# Fitting a minibinder to ribosome-binding factor A

The site on ribosome-binding factor A mixes greasy side chains, charged groups and exposed backbone across helices, strands and loops. A binder has to cover the nonpolar surface while compensating any polar group it takes away from water.

Target sequence: MAKHRSNRLAETLKQEISQLIREELKDPRIGFVTVTSVEVADDLGNAKVYVSVLGDSQQAKDSLDALKRAAGFVRSEIGKRVRLRHAPEIVFKYDTSIEHGAHIAQLLRGVKQEEEKDEGESHDQ

Starting minibinder, 76 residues: GDEELRRRGREIADIFIKDYSLSIVREYAAFLAEPKEGRQRYFFKQIIKSYGISDRAADILTDAIAEQLVEKLKQQ

The predicted pose of the binder on its target:
Amino acid sequence: MAKHRSNRLAETLKQEISQLIREELKDPRIGFVTVTSVEVADDLGNAKVYVSVLGDSQQAKDSLDALKRAAGFVRSEIGKRVRLRHAPEIVFKYDTSIEHGAHIAQLLRGVKQEEEKDEGESHDQ
Amino acid sequence: GDEELRRRGREIADIFIKDYSLSIVREYAAFLAEPKEGRQRYFFKQIIKSYGISDRAADILTDAIAEQLVEKLKQQ
């Protein structure tokens, strides 16, 4: 019974925080962010929200900084939406176990090279 | 041409599915296939364009990635 509370809350928070990031946070510096997991403390007072950010390391840093500044707003909105007496403190963490940026950058550089070849073939001077 | 871009997009999606966690793949699929306001798609496209890829190619690539992610997730 009690051990289901933190797991169910974590699942609910993942859904609600993902929606808030997508629809309510207006800061363009947040960019393209994915919530990868949420860990809720056993006493339900603290929630670690792990995120990954698409882009280079600078875009990821700017995004995480913007999310950290929004943590109080997110906590307030979660308290309203989930109807919690005491909303957990929200702490955003970068998910360092996932190496999205380097893989995507390498693939996109390949696409750019193919595009340049096609455009060179399309235009004569 | 366009078919090469689509093929490249499918390759990118297959790498996401192979190398990344299912929860991340689901999140990307949801963002790209069912954007309510198009905002998440816009941000994804701007990241692609930051590598020097044209607006048109970025649209084609994004569509192909989204379609392949959705298709592969149906097979889960």

Every structure and binding effect here is computed, not measured. Each round makes a pair of swaps in the parent, meaning the best design so far. Swapped residues always belong to the binder, and the partners they touch belong to the target.

## Round 1: S21P + F43R

Ser21 sits in a binder loop and Phe43 in helix 3. Neither has assignable contacts, because the starting design has no reliable placement on the target.

The pair is predicted to strengthen binding greatly and becomes the parent. Pro21 rests on Ile98, while Arg43 lies along Ile30, Gly31 and Phe32 and hydrogen-bonds to the backbone of Ile21, Leu25 and Ile30. Arginine suits exposed carbonyls and proline may stiffen its loop, but their contributions cannot be separated.

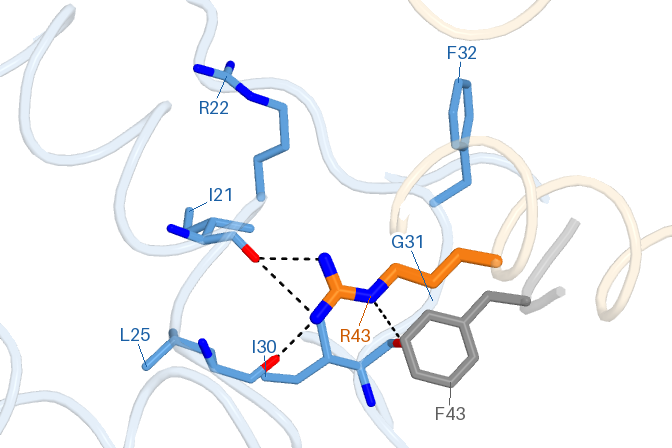
F43R near target Ile21, Leu25 and Ile30, with the old side chain gray, the new one orange and target residues blue. These views use one predicted model apiece and draw its polar contacts as dashes; the text follows the consensus of the predictions, so the two can differ.

## Round 2: E4R + S50K

Glu4 in helix 1 lies against the like-charged Glu114, and Ser50 in helix 3 hydrogen-bonds to Gln59.

Predicted binding is essentially unchanged, so the parent stays. Arg4 forms a salt bridge with Asp118, while Lys50 touches Gln59 without the hydrogen bond. A gain and a loss may cancel, or both may be minor.

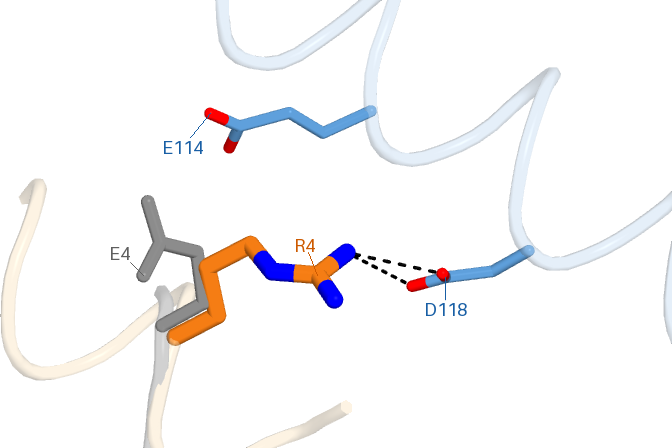
E4R beside target Glu114 and Asp118.

## Round 3: F16I + I47V

Phe16 in helix 1 contacts Leu54 and Ile104, and Ile47 in helix 3 also meets Leu54.

By the score this is a tie, and neither swap is kept. Ile16 retains only Ile104, Val47 still reaches Leu54, and binder Arg39 picks up target Lys26. This patch seems to tolerate some trimming.

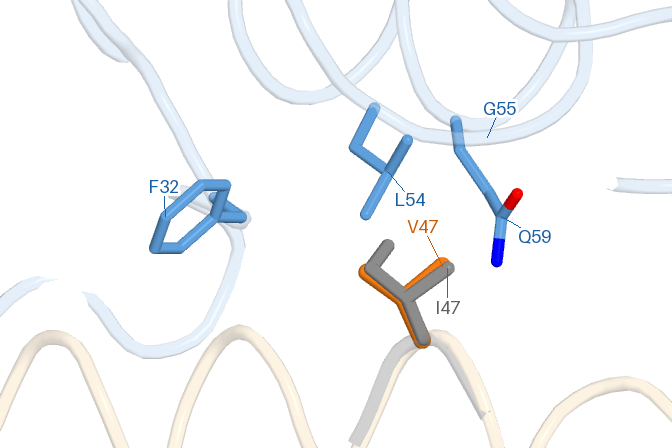
I47V with target Phe32, Leu54 and Gln59.

## Round 4: E37Y + I47V

Loop residue Glu37 has no consistent partner, while Ile47 leans on Leu54.

The variant is superior by the score, and both swaps carry forward. Tyr37 lies against Arg22 and Val47 keeps Leu54, although binder Gln40 leaves target Phe32. An aromatic ring against arginine is a plausible source of the gain, but tyrosine is not tested alone.

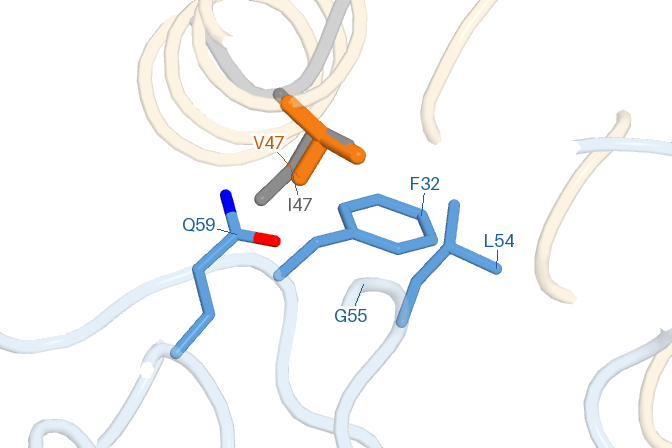
I47V near target Leu54, Gly55 and Gln59.

## Round 5: F44Y + Y51H

In helix 3, Phe44 touches Phe32 and Leu54, and Tyr51 covers Ala105, Leu108 and Arg109.

These swaps are predicted to weaken binding severely and are dropped. The binder no longer has a dependable placement, so there are no new contacts to read. A hydroxyl may be costly in the greasy patch at 44, and histidine may be too small and polar at 51.

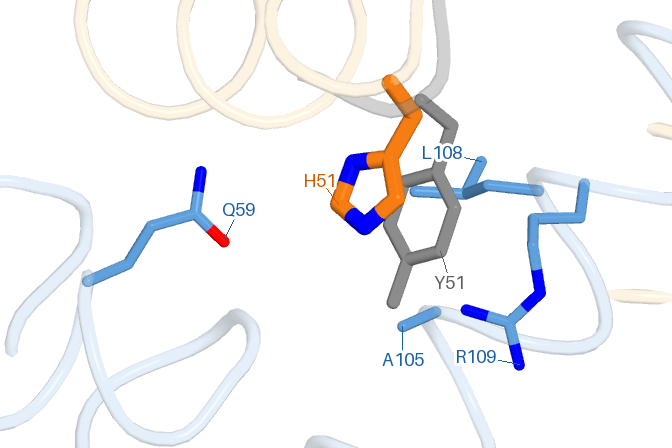
Y51H with target Ala105, Leu108 and Arg109.

## Round 6: I15E + Y51E

Ile15 in helix 1 meets His103, Ile104 and Leu107, while Tyr51 lies across Ala105, Leu108 and Arg109.

The result is inferior by the score, and the parent stands. Glu15 hydrogen-bonds to His103 and Glu51 pairs with Arg109, but binder Ile12 loses target Leu108. The new polar bonds probably fail to repay the cost of stripping water from carboxylates beside a largely nonpolar helix face.

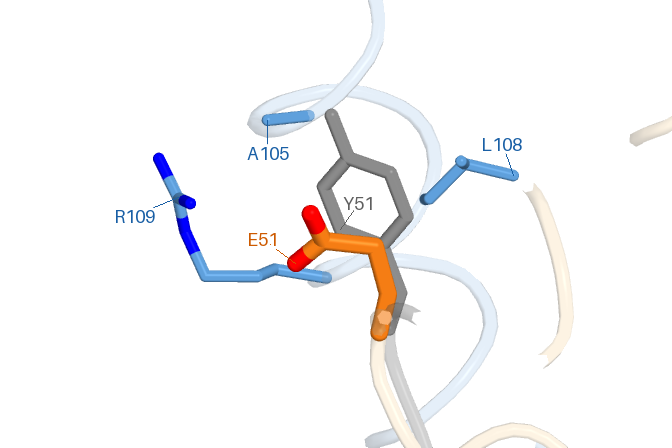
Y51E against target Ala105, Leu108 and Arg109.

## Round 7: R43M + G52D

Arg43 bonds to the backbone of Ile21, Leu25 and Ile30. Loop residue Gly52 uses its own backbone to hydrogen-bond to Lys112.

The pair is predicted to weaken binding and is set aside. Met43 still touches Gly31 and Phe32 but cannot donate arginine's hydrogen bonds, and Asp52 trades the backbone bond for a salt bridge to Lys112. Either loss could explain the decline.

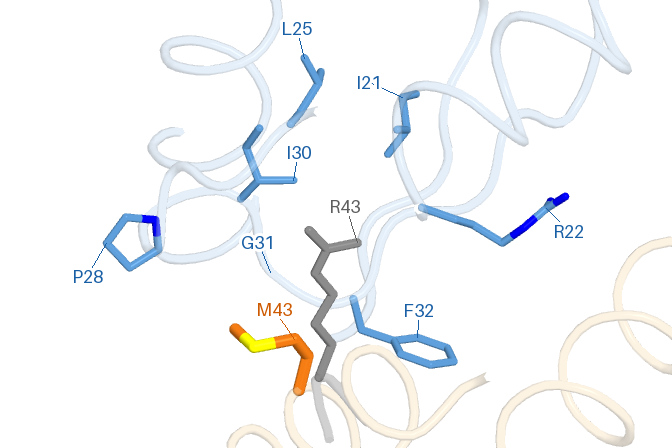
R43M with target Ile21, Leu25, Ile30 and Phe32.

## Round 8: F31R + R39D

Phe31 in helix 2 contacts Arg22 and Phe32. Arg39 in helix 3 bonds to the backbone of Arg22 and Glu23, close to the like-charged Lys26.

The score is about level, leaving the parent in place. Arg31 keeps the old contacts and adds hydrogen bonds to Thr34 and the Val33 backbone. Asp39 gains a salt bridge with Lys26 but gives up the backbone bonds, so the exchanges may balance.

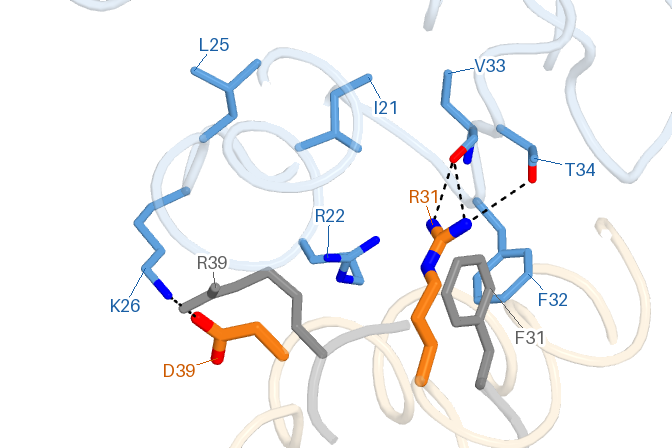
F31R and R39D near target Arg22, Lys26, Phe32 and Thr34.

## Round 9: F31R + Y37M

Phe31 and Tyr37 both lean on Arg22, with Phe31 also touching Phe32.

Predicted binding hardly moves, and the parent is retained. Arg31 again bonds to Val33 and Thr34, while Met37 finds no lasting partner. The added bonds might offset the loss of tyrosine.

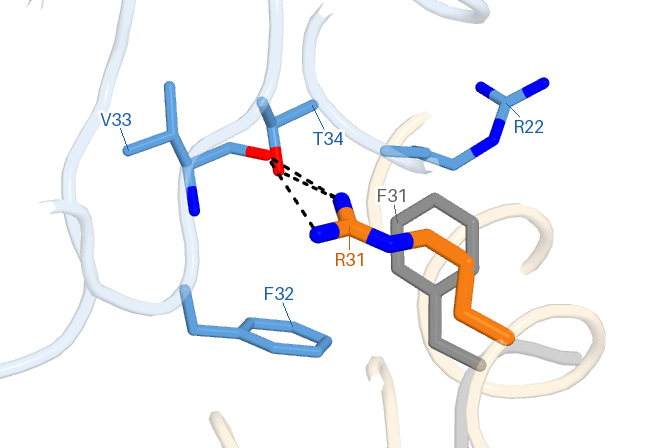
F31R with target Arg22, Phe32, Val33 and Thr34.

## Round 10: E4K + R8M

On helix 1, Glu4 sits near Glu114 and Arg8 touches Val111.

The variant is neither superior nor inferior by the score and is not kept. Lys4 pairs with Glu114 but approaches the positive Lys117, and Met8 spreads over Gly110, Val111 and Glu114. As in round 2, reversing this charge seems to buy little, perhaps because water screens it.

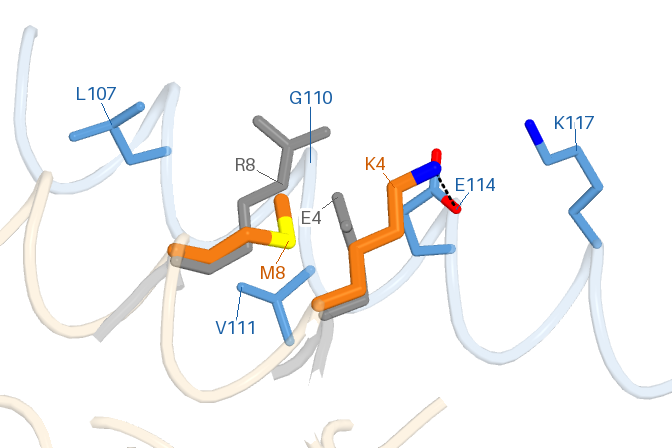
E4K and R8M near target Val111, Glu114 and Lys117.

## Round 11: R8L + Y37S

Arg8 rests on Val111, and Tyr37 on Arg22.

Together the swaps are predicted to weaken binding, so both are discarded. Leu8 preserves the Val111 contact, whereas Ser37 has no stable partner. Losing the ring is the likelier cause, this time without Arg31 to compensate, though leucine may contribute.

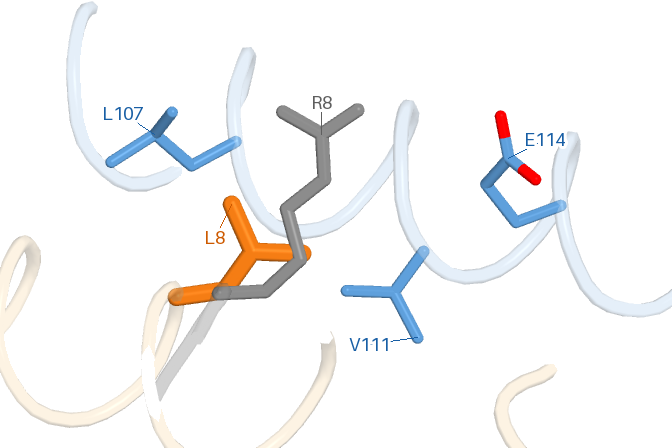
R8L beside target Leu107, Val111 and Glu114.

## Round 12: L5A + G52W

Leu5 in helix 1 only grazes Val111, and the Gly52 backbone bonds to Lys112.

By the score this design is inferior, and the parent remains. Ala5 falls out of contact, while Trp52 touches Lys112 without the hydrogen bond. Aspartate loses that bond too, suggesting that glycine permits a loop shape that other residues disfavor.

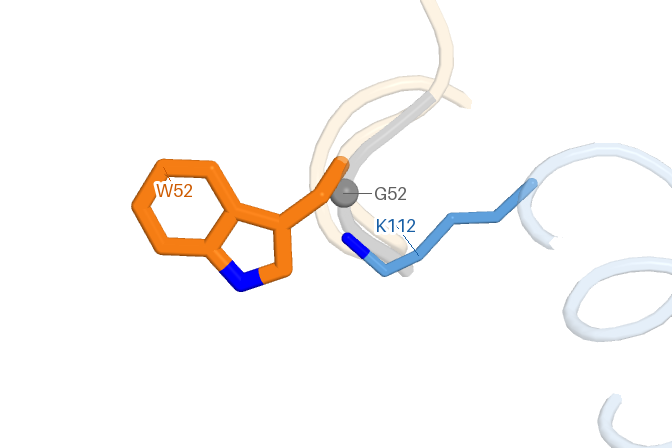
G52W next to target Lys112.

## Round 13: Y20F + E27K

Loop residue Tyr20 contacts Ile98 and His100, and Glu27 in helix 2 brushes Thr34.

No real change in binding is predicted, and neither swap is adopted. Phe20 only skims Leu54, Ile98 and Glu99. Lys27 bonds to the Val35 backbone but sits near the like-charged Lys14, so small effects may cancel.

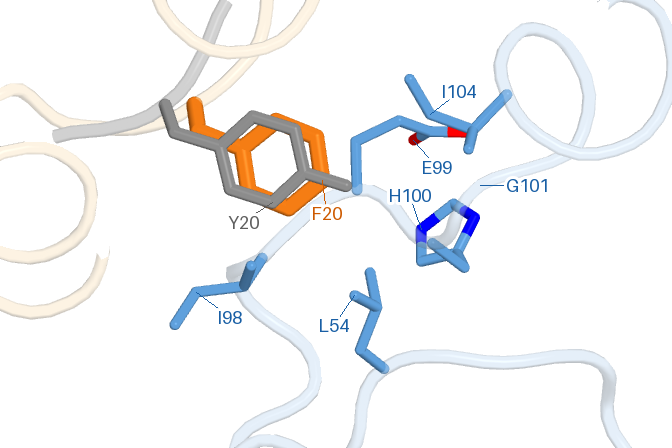
Y20F with target Leu54, Ile98, Glu99 and His100.

## Round 14: Y28A + S54K

Tyr28 in helix 2 meets Phe32. Loop residue Ser54 hydrogen-bonds to Glu115 through both backbone and side chain.

This variant is far inferior by the score and goes no further. Lys54 abandons Glu115 for a salt bridge with Glu119. Ala28 still touches Phe32, but binder Ile15, Phe16 and Phe31 lose target Ile104, Leu54 and Phe32 respectively. Such scattered losses suggest that the binder sits differently.

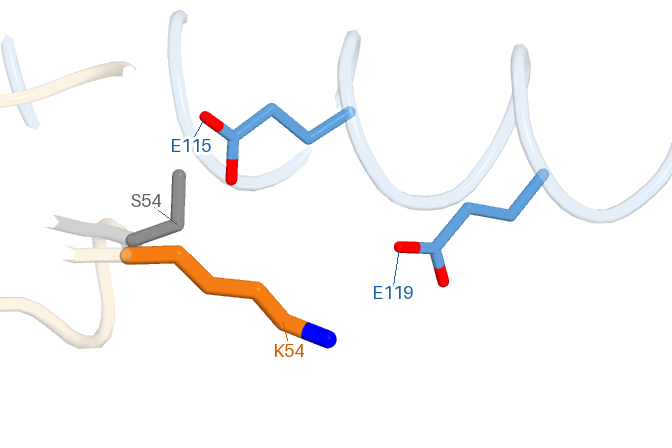
S54K near target Glu115 and Glu119.

## Round 15: I15A + I24L

Ile15 touches His103, Ile104 and Leu107, and Ile24 in helix 2 touches Thr36.

The swaps are predicted to strengthen binding, giving a new parent. Ala15 keeps only His103, and Leu24 shifts to Thr34 and Ile98. Binder Ile12 now reaches target Ile104, and binder Asp19 hydrogen-bonds to target His103. A small, uncharged residue at 15 may let the helices settle together, or leucine may simply fit better at 24.

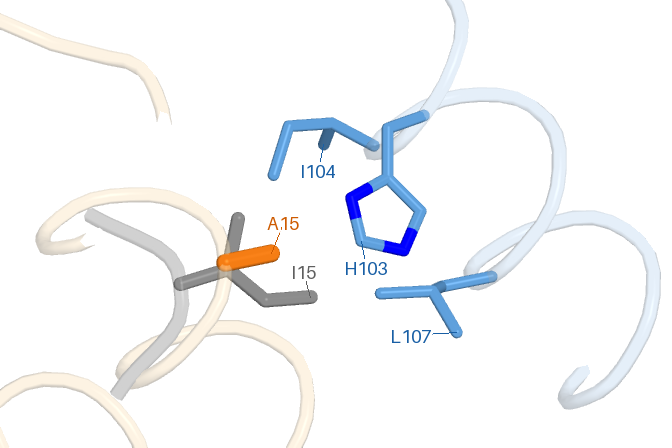
I15A against target His103, Ile104 and Leu107.

## Round 16: E27D + F44I

Glu27 lightly contacts Thr34 and Val35, while Phe44 sits against Phe32 and Leu54.

Binding is predicted to weaken sharply, so the parent stays. Asp27 grazes Thr34 and Ile44 keeps both partners, so the local contacts explain little. Elsewhere, binder Leu24 loses target Ile98, and binder Tyr37 and Arg39 lose interactions with target Arg22. A branched side chain in place of the flat ring may shift the interface.

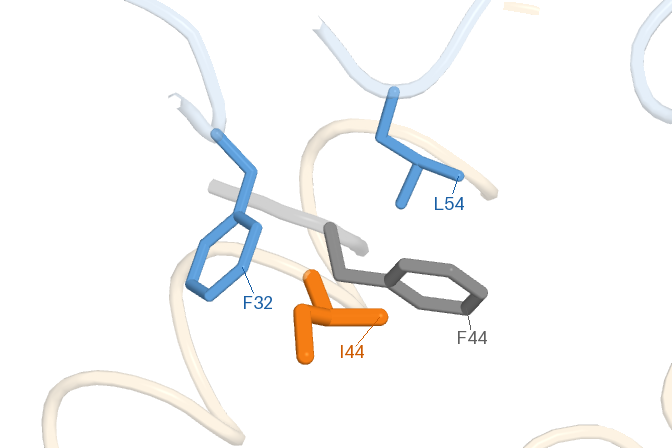
F44I with target Phe32 and Leu54.

## Round 17: F16Y + I53Q

Phe16 contacts Leu54 and Ile104, and loop residue Ile53 nestles among Leu108, Val111 and Lys112.

The pair is rejected as far inferior by the score. Tyr16 keeps only Ile104. Gln53 touches Val111 and bonds to its backbone but leaves the other partners, and binder Ser54 loses its bonds to target Glu115. Position 16 also loses Leu54 in round 3 without a net penalty, which points toward Gln53, though the new hydroxyl could matter.

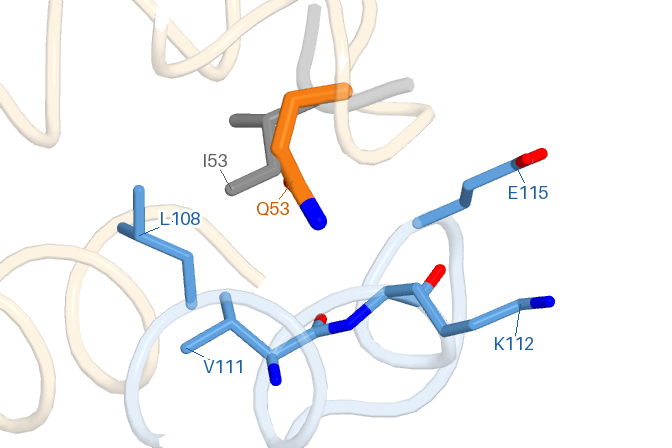
I53Q among target Leu108, Val111, Lys112 and Glu115.

## Round 18: P21W + R39Q

Pro21 rests on Ile98, while Arg39 bonds to the Arg22 backbone and lies against Lys26.

The combination is predicted to weaken binding and is not kept. Trp21 still meets Ile98, but binder Tyr20 no longer does, and Gln39 only brushes Arg22 and Lys26. Crowding by tryptophan or the lost backbone bond could be responsible; unlike Asp39, glutamine offers no salt bridge in return.

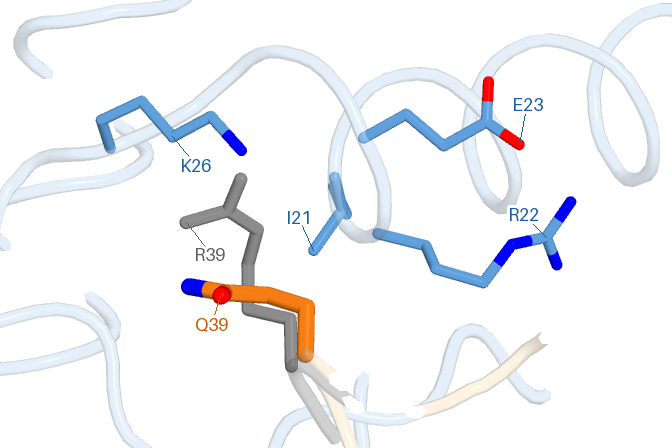
R39Q near target Arg22, Glu23 and Lys26.

## S21P + F43R + E37Y + I47V + I15A + I24L

The best design overall comes from round 15 and carries these six swaps. It is far superior to the start by the score, and its interface is confidently modelled.

Final sequence: GDEELRRRGREIADAFIKDYPLSLVREYAAFLAEPKYGRQRYRFKQVIKSYGISDRAADILTDAIAEQLVEKLKQQ

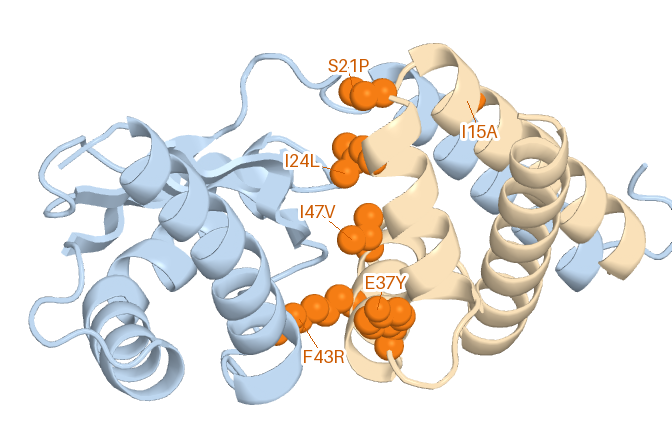
The final complex, with the target pale blue, the binder pale orange and side chains that differ from the start as orange spheres.

## What this target wants

Because the swaps come in pairs, preferences at single positions are inferences. The predictions favor a nonpolar center, with binder Phe44 against target Phe32 and Leu54, an aliphatic residue at binder position 47, and binder Tyr51 and Ile53 around target Leu108. They also favor alanine at binder position 15 together with leucine at 24, and a compact Pro21 against target Ile98.

Around that center, they favor hydrogen bonds involving backbone: binder Arg43 to target Ile21, Leu25 and Ile30, and binder Gly52 and Ser54 to target Lys112 and Glu115. A tyrosine at binder position 37 appears useful against target Arg22, while binder positions 4, 31 and 50 look more permissive.

The predictions disfavor replacing Phe44, even with tyrosine or isoleucine, adding a side chain at Gly52, and putting carboxylates or amides against the nonpolar face of the target helix. New salt bridges appear in several variants without any predicted gain, so they look like a poor trade for close packing or a backbone hydrogen bond.